The surface that this binder covered on its target, a bacterial Lrp/AsnC family transcriptional regulator, was made of a helical stretch, a neighbouring strand and the loop that followed it. It offered both hydrophobic side chains and exposed backbone groups. The binder was a helical minibinder of 83 residues. All structures and outcomes described here were computed rather than measured, so they remain plausible but untested predictions.

Target sequence: MASLSSSSLDRIDLKILSLLQQEGRLSNVELAERVSLSPTPCLRRVKRLEDEGVIAFYRAELDRRKLGLGVTAFVCINIAEHGPKATEHFLASVDAIEEIVSCHVLSGQFDFLLEVVTPTLDHYASVMLDRLGGLPGVSALQTSFALRTAKSARRLPLAHLGS

Starting binder sequence: ETPMQTWLRLARALAGFLAEEGEPDLADALAAIQKLVREIEEFEANRSKFSPEEVERALQEYAAKFYAIFQMFERFVRRKRHQ

Predicted complex (target, then binder):
């Protein structure tokens, strides 16, 4: 498949992306040193990656445990009606619920997968009763609690883009 | 926190929630989760008498019981929205 990007990512670009995925607050001087560039061409590359949207945004990764967020639940949902309007209405309602930190439209047995984060299980049960039960068109709902996070999604794989 | 302590914490939280709700349609779920709490508490009080294999079997049993009870709550939530 031909790339739709306006530029090819070279080996230096990939190293910049790999480093920034791990250390988003690296100074430009430190980043340049690690990729064997002087600061000016390094900054130009970083700015291009930002301008082209390869770097979407920067944000802090927060520790759920230290914030007292002790429950992570994965919720599989089906809705009865599958038209574009029903799907849009459901997704808009999901977007309004702060405790839902992600939502994926799935192929397969379930229509959606939600990740819900709350301080305690009784808070989650309350959210389920008061908010999730009210999501439009829900015909099936199944919760799985994450008992332990063995691997977190911290870094996207880059190997397919070459070396 | 051990896996058994995690299930005990979750079961206690659900029991407290269901008790506070006072919903008659959830009375069987409340009774069941309160029983599960007592079962896990008794297991933990006698933990040293069990082999690692017995602990693993108990974990699987308690997890299954917890989810069966939680499904009663999930069905209640779904039915409430279809009234």
């Amino acid at each position: 498949m031909a790339s739709l990007s306006s530029s090819s990512l070279d080996r230096i670009d990939l190293k910049i992306l790999s480093l920034l995925q791990q250390e988003g607050r690296l100074s430009n001087v430190e980043l340049a040193e690690r990729v064997s560039l002087s600061p000016t061409p390094c900054l130009r590359r970083v700015k291009r990656l930002e301008d082209e949207g390869v770097i979407a945004f920067y944000r802090a990764e927060l520790d759920r445990r230290k914030l007292g967020l002790g429950v992570t639940a994965f919720v599989c949902i089906n809705i009865a009606e599958h038209g574009p309007k029903a799907t849009e209405h459901f997704l808009a309602s999901v977007d309004a619920i702060e405790e839902i930190v992600s939502c994926h439209v799935l192929s397969g047995q379930f229509d959606f997968l939600l990740e819900v984060v709350t301080p305690t299980l009784d808070h989650y049960a309350s959210v389920m009763l008061d908010r999730l039960g009210g999501l439009p068109g829900v015909s099936a709902l199944q919760t799985s609690f994450a008992l332990r996070t063995a691997k977190s999604a911290r870094r996207l794989p880059l190997a397919h883009l070459g070396s | 926190e051990t896996p058994m302590q995690t299930w005990l914490r979750l079961a206690r939280a659900l029991a407290g929630f269901l008790a506070e709700e006072g919903e008659p349609d959830l009375a069987d779920a409340l009774a069941a989760i309160q029983k599960l709490v007592r079962e896990i508490e008794e297991f933990e009080a006698n933990r040293s008498k069990f082999s690692p294999e017995e602990v693993e079997r108990a974990l699987q049993e308690y997890a299954a019981k917890f989810y069966a009870i939680f499904q009663m709550f999930e069905r209640f939530v779904r039915r409430k929205r279809h009234q």

Two binder helices met the target. On helix 1, W7 lay against target L147, while L10, A13 and L14 gathered around target L121, and F17 covered target D122, A125 and S126. Helix 3 contributed F66, Y67, F70, F73, E74, V77 and R81. Each design below was made by substitution in the parent, meaning the best binder up to that point, and was compared with it.

The first design changed F to Y at position 73, on helix 3, and was predicted to bind the target more loosely than the parent. The phenylalanine ring had rested on target A125 and M128, both nonpolar residues of the helical stretch. Tyrosine adds only a hydroxyl, but burying that group without a hydrogen-bond partner is costly. This may have been the trouble, although the variant could not be placed reliably on the target.

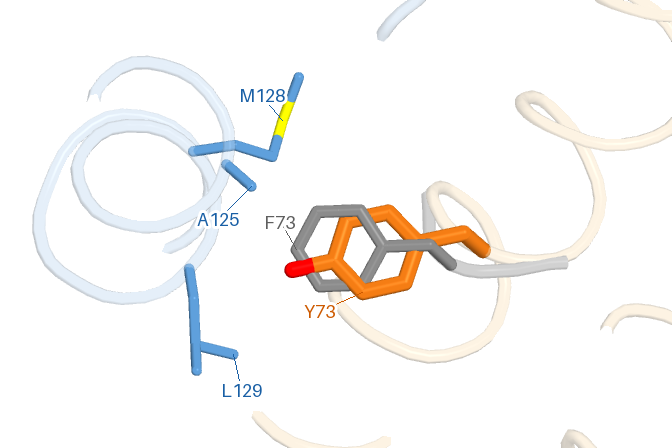
F to Y at position 73 beside target A125, M128 and L129, with the old side chain gray, the new one orange and the target's residues blue. Only one of the repeated predictions is pictured each time, with dashes for its possible hydrogen bonds; only those that persist from model to model count as bonds in the text.

In terms of predicted binding, F to D at position 73 was a step backward from the parent. Aspartate is short and charged, a poor chemical match for the patch at target A125 and M128. No dependable bound structure emerged, so the loss of hydrophobic cover is an inference from the parent's contacts.

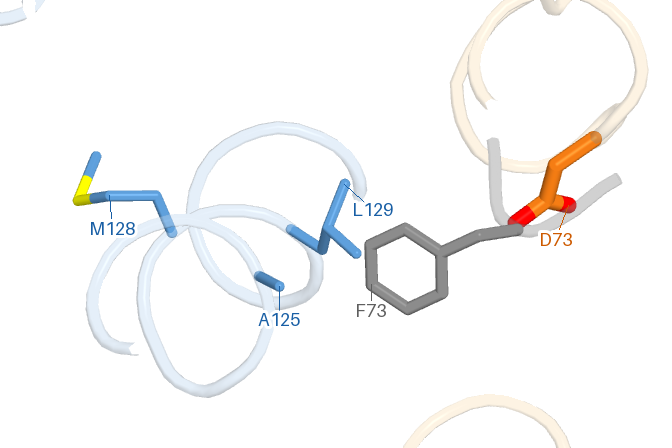
F to D at position 73, with target A125, M128 and L129.

Combining E to N at position 74 with R to Q at position 81 made the binder inferior to the parent in the prediction. Binder E74 had touched target M128, L141 and Q142 and hydrogen-bonded to both the backbone and side chain of target T143. Farther along helix 3, R81 had leaned on target G133. Both replacements are shorter and may have fallen out of reach, but the binding geometry was uncertain and their effects could not be separated.

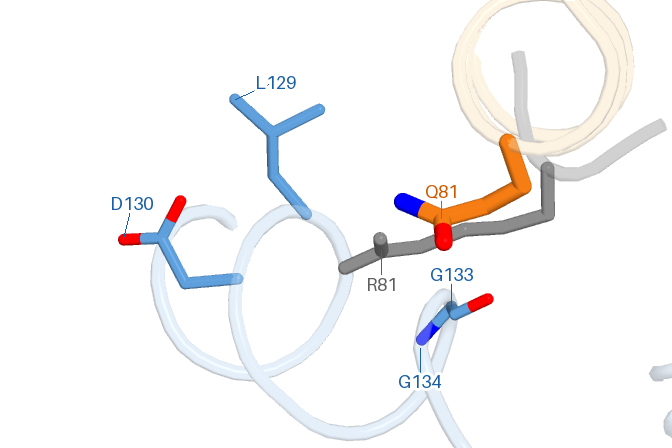
R to Q at position 81, with target L129, D130, G133 and G134.

With R to K at position 9 and E to K at position 74, the design ranked far below the parent in predicted binding. Binder R9, on helix 1, had only grazed target G70, and lysine preserved its charge. At position 74 the charge was reversed, and a hydrogen-bond acceptor facing target T143 became a donor. That seems the likelier cause, though neither substitution was tested alone and the modelled complex was too uncertain to confirm it.

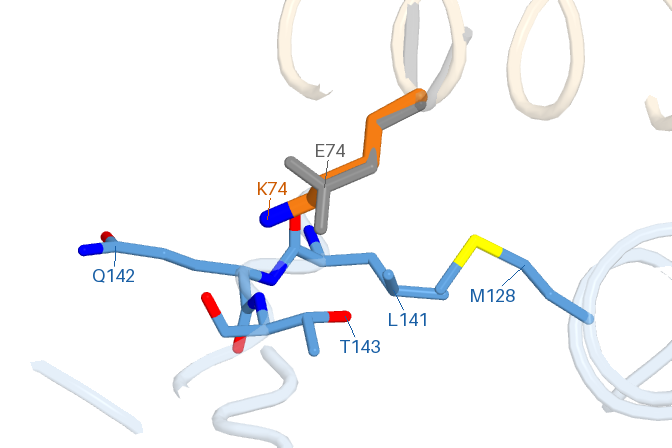
E to K at position 74, laid onto the parent's pose, with target M128, L141, Q142 and T143.

After Y to F at position 67, the binder was expected to hold the target more loosely than the parent did. This helix 3 tyrosine had lain against target S144 and F145 and made a hydrogen bond to the backbone of F145. Phenylalanine keeps the ring but has no polar group. Its contacts could not be established, yet the result suggested that hydrogen bonding mattered here beside the strand.

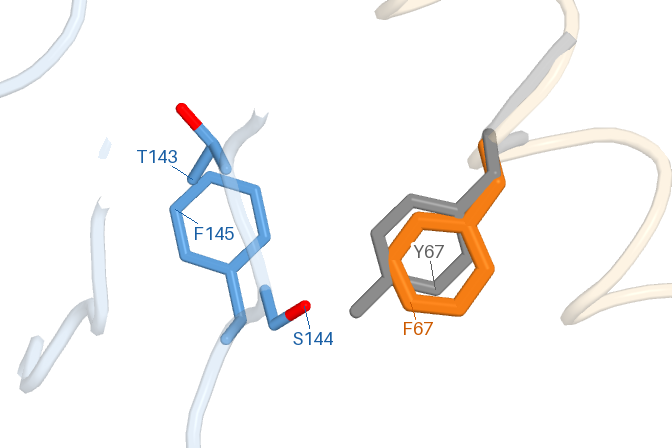
Y to F at position 67, with target T143, S144 and F145.

Changing F to L at position 66 was a setback in computed binding. In the parent, this helix 3 ring had bridged target L121 in the helical stretch and target F145 on the strand. Leucine is also hydrophobic, but it is smaller and perhaps could not span that gap. The model gave no trustworthy arrangement in which to check.

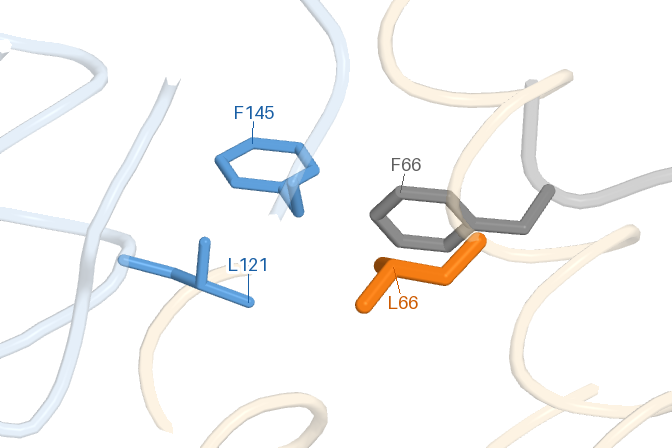
F to L at position 66, with target L121 and F145.

The substitution of F to L at position 70 made the design a poorer predicted binder than the parent. Binder F70 had sat in the middle of the interface, among target Y124, M128, T143 and F145. Where leucine would settle remained unclear, but it would probably fill less of this space and give up any favorable interaction between aromatic rings.

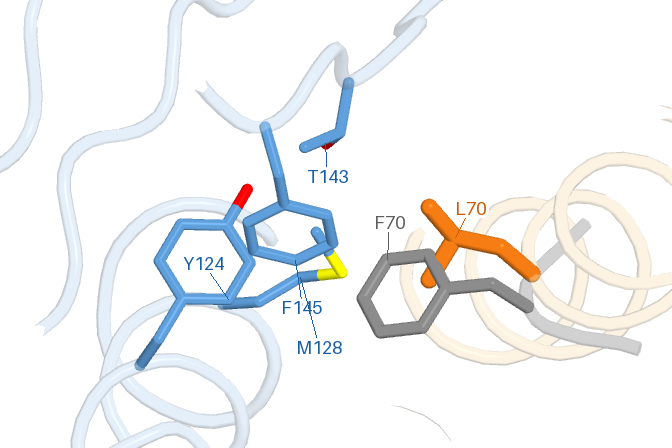
F to L at position 70, with target Y124, M128, T143 and F145.

With F to R at position 73, the design was predicted to rank below the parent as a binder. Arginine is long enough to reach target A125 and M128, but it ends in a charged group that prefers water. The variant had no well-defined placement. Taken with tyrosine and aspartate, it suggested that this site disfavored polar groups, whatever their charge.

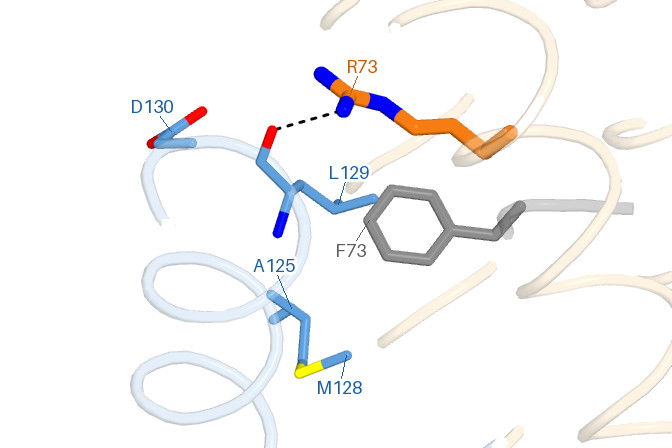
F to R at position 73, with target A125, M128, L129 and D130.

The design carrying E to M at position 74 was modelled as binding less tightly than the parent. Methionine could in principle lie against target M128 and L141, but it cannot reproduce glutamate's hydrogen bonds to target T143. Although its own contacts were unresolved, the likely lesson was that added hydrophobicity does not repay the loss of a well-matched polar interaction.

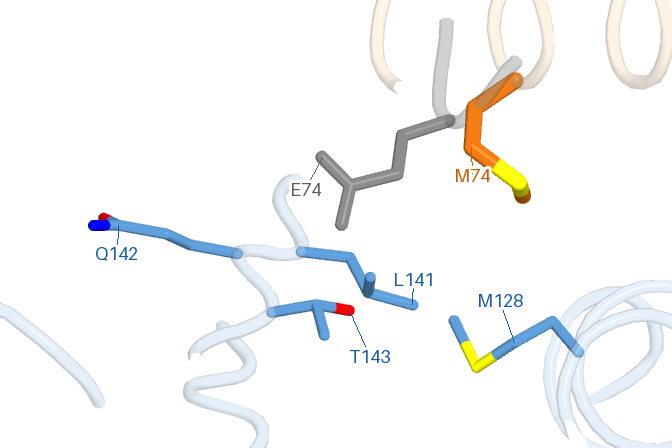
E to M at position 74, with target M128, L141, Q142 and T143.

In terms of predicted binding, W to L at position 7 together with R to H at position 81 was an improvement over the parent. Leucine kept the contact that tryptophan had made with target L147. Histidine stayed against target G133, also met G134, and formed a hydrogen bond to the backbone of target L129. Glycines leave the backbone accessible, which may suit a compact polar ring.

Other contacts shifted too. Binder P3 now met target R148, and binder T6 touched target L147 and hydrogen-bonded to its backbone, while binder Y67 lost both its packing and its hydrogen bond with target F145. The smaller leucine may have let helix 1 settle against the loop, but neither substitution could be credited alone. Both were carried forward in the new parent.

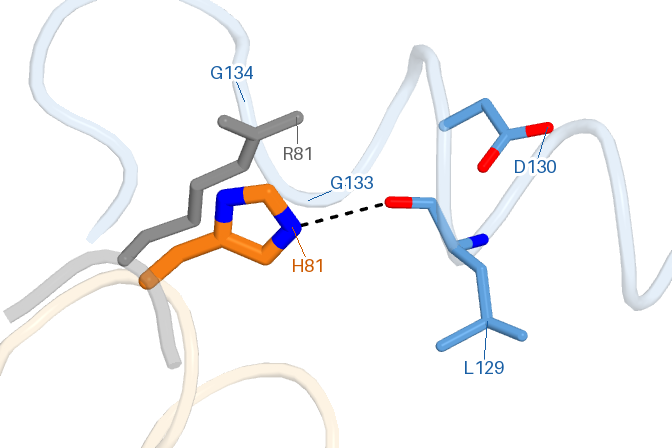
R to H at position 81, with target L129, D130, G133 and G134.

Changing L to F at position 7 left the binder inferior to this parent in modelled binding. Phenylalanine still touched target L147, but binder P3 lost its contact with target R148. On helix 3, hydrogen bonds from binder R78 and H82 to the backbones of target S139 and V138, respectively, also disappeared. A bulky ring here may have shifted the whole binder, which is a reason to inspect contacts far from a substitution. Leucine stayed.

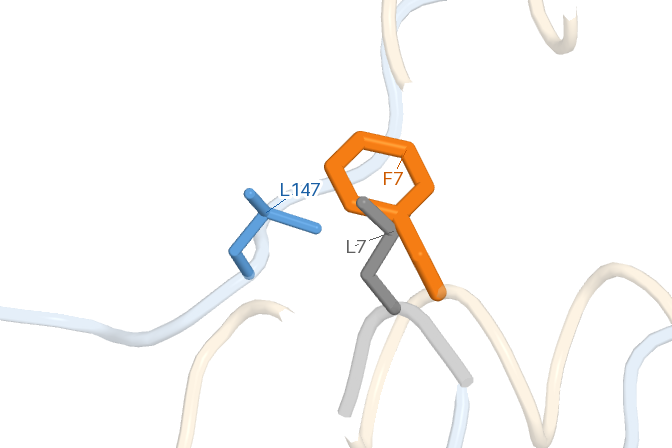
L to F at position 7, with target L147.

With A to Q at position 13, on helix 1, the design ranked above the parent in predicted affinity. Alanine had touched only target L121. Glutamine kept that contact, extended to target T120 and hydrogen-bonded to the backbone of L121. Its length and amide tip apparently engaged a polar group that a methyl could not use. The bond from binder H82 to target V138 was lost in this model, but the design became the parent.

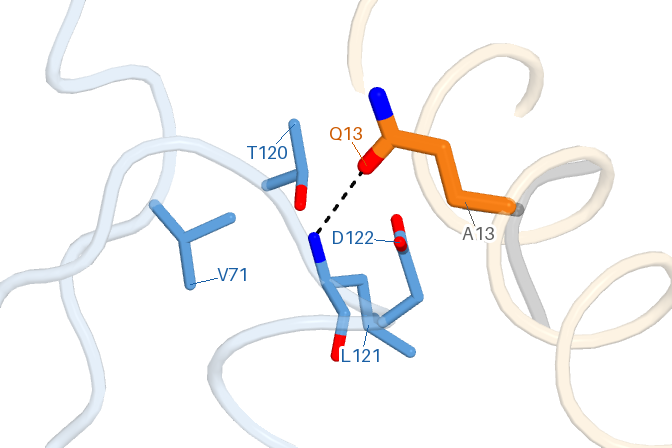
A to Q at position 13, with target V71, T120, L121 and D122.

After Y to Q at position 67, the binder was predicted to grip the target more tightly than the parent. By this stage the tyrosine was hydrogen-bonded to target Q142, and glutamine bonded instead to the backbone of target T143. Binder E1 also gained a salt bridge with target R65, although binder R9 came close to that same positive charge. Read alongside the phenylalanine variant, made in an earlier parent, this suggested that position 67 needed a hydrogen-bonding group more than a ring. Q67 was carried forward.

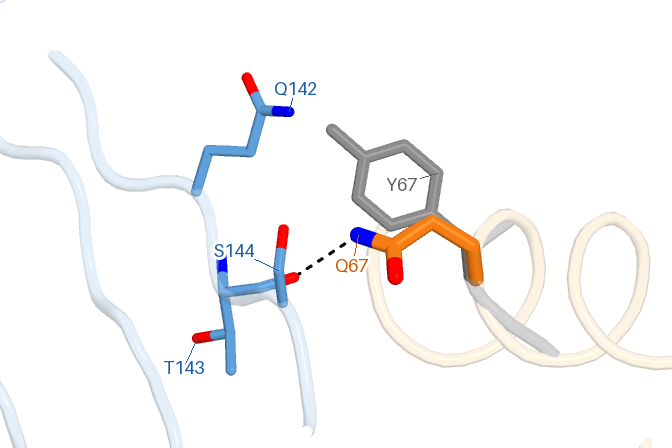
Y to Q at position 67, with target Q142, T143 and S144.

Pairing T to S at position 6 with F to M at position 17, both on helix 1, was a step back from the parent in computed binding. Serine preserved threonine's packing and backbone hydrogen bond at target L147. Methionine touched target L121 and D122, whereas phenylalanine had covered D122 and A125. Binder H81 gained packing against target L129, but the E1 salt bridge vanished, as did the contacts of binder L10 with target L121 and binder Q13 with target T120. Methionine may have unsettled its neighbours, though serine could have contributed. Neither was kept.

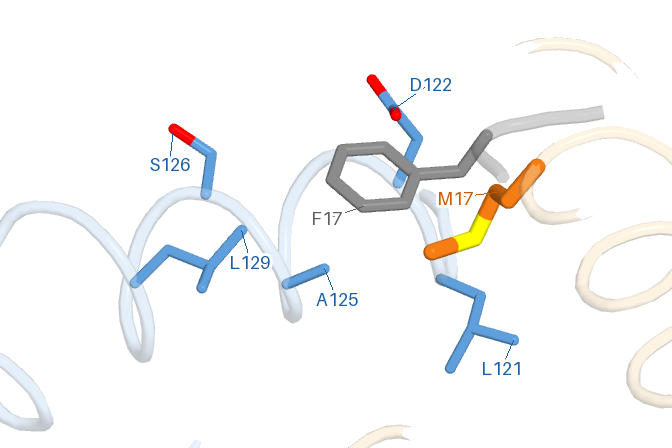
F to M at position 17, with target L121, D122, A125, S126 and L129.

Together, F to G at position 17 and F to I at position 73 made the design a weaker predicted binder than the parent. Glycine scarcely reached target D122 and no longer covered A125, and isoleucine found no lasting contact in place of those with target A125 and M128. Binder R78 gained packing on target L141, but binder E74 lost its packing on target Q142 and T143, and binder H81 left target G133. Removing both rings probably uncovered the helical patch, with each one's share unknown.

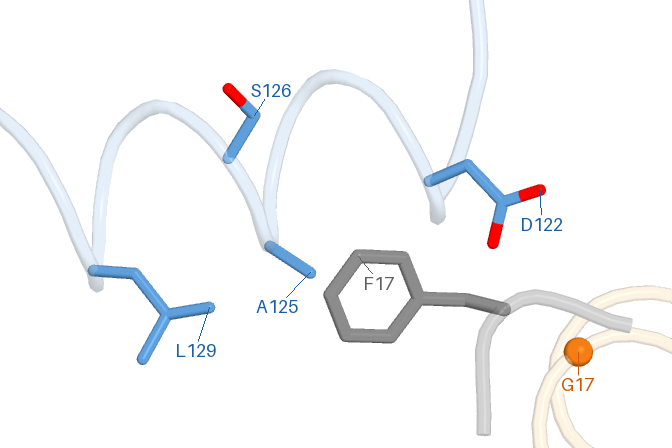
F to G at position 17, with target D122, A125, S126 and L129.

With F to Y at position 17, the design ranked about level with the parent in predicted binding. Tyrosine lay on target D122 and A125 just as phenylalanine had. The hydroxyl presumably had room to face solvent here, so the same substitution that was unfavorable at position 73 could be tolerated. The parent retained F17.

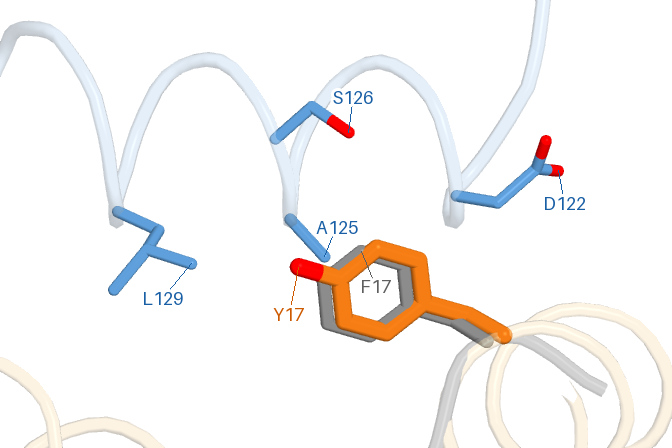
F to Y at position 17, with target D122, A125, S126 and L129.

The design with R to M at position 78, on helix 3, was expected to bind more tightly than the parent. In that parent, arginine had only brushed target S139, A140 and L141. Methionine settled against target V138 and S139, where a loop enters the strand. A flexible, uncharged side chain plausibly fitted better beside the valine, and the substitution was kept.

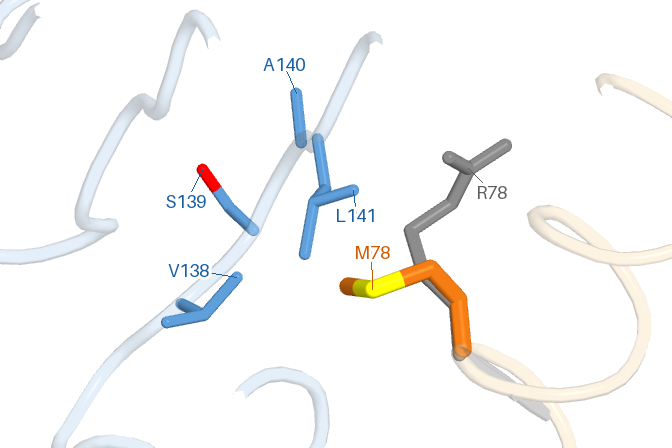
R to M at position 78, with target V138, S139, A140 and L141.

This design was the best overall, ranking far above the start in predicted binding, with a confidently modelled interface. It carried W to L at position 7, A to Q at position 13, Y to Q at position 67, R to M at position 78 and R to H at position 81.

Final binder sequence: ETPMQTLLRLARQLAGFLAEEGEPDLADALAAIQKLVREIEEFEANRSKFSPEEVERALQEYAAKFQAIFQMFERFVMRKHHQ

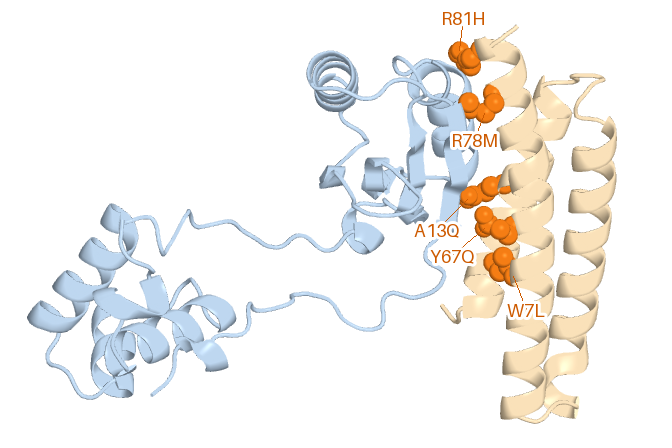
The final complex, with the target pale blue, the binder pale orange and the side chains that differ from the start as orange spheres.

For this target, the predictions favored an aromatic core of binder F66, F70 and F73 over target Y124, A125, M128 and F145, with either F or Y at position 17. Around it they favored polar side chains able to bond to the target's backbone: Q13 to target L121, Q67 and E74 to target T143, and H81, introduced only alongside L7, to target L129. Toward the ends of the interface they preferred nonaromatic hydrophobic residues, L7 against target L147 and M78 against target V138. They disfavored shrinking the core rings, placing a polar or charged group at position 73, using phenylalanine at position 7 or 67, and giving up the glutamate at position 74.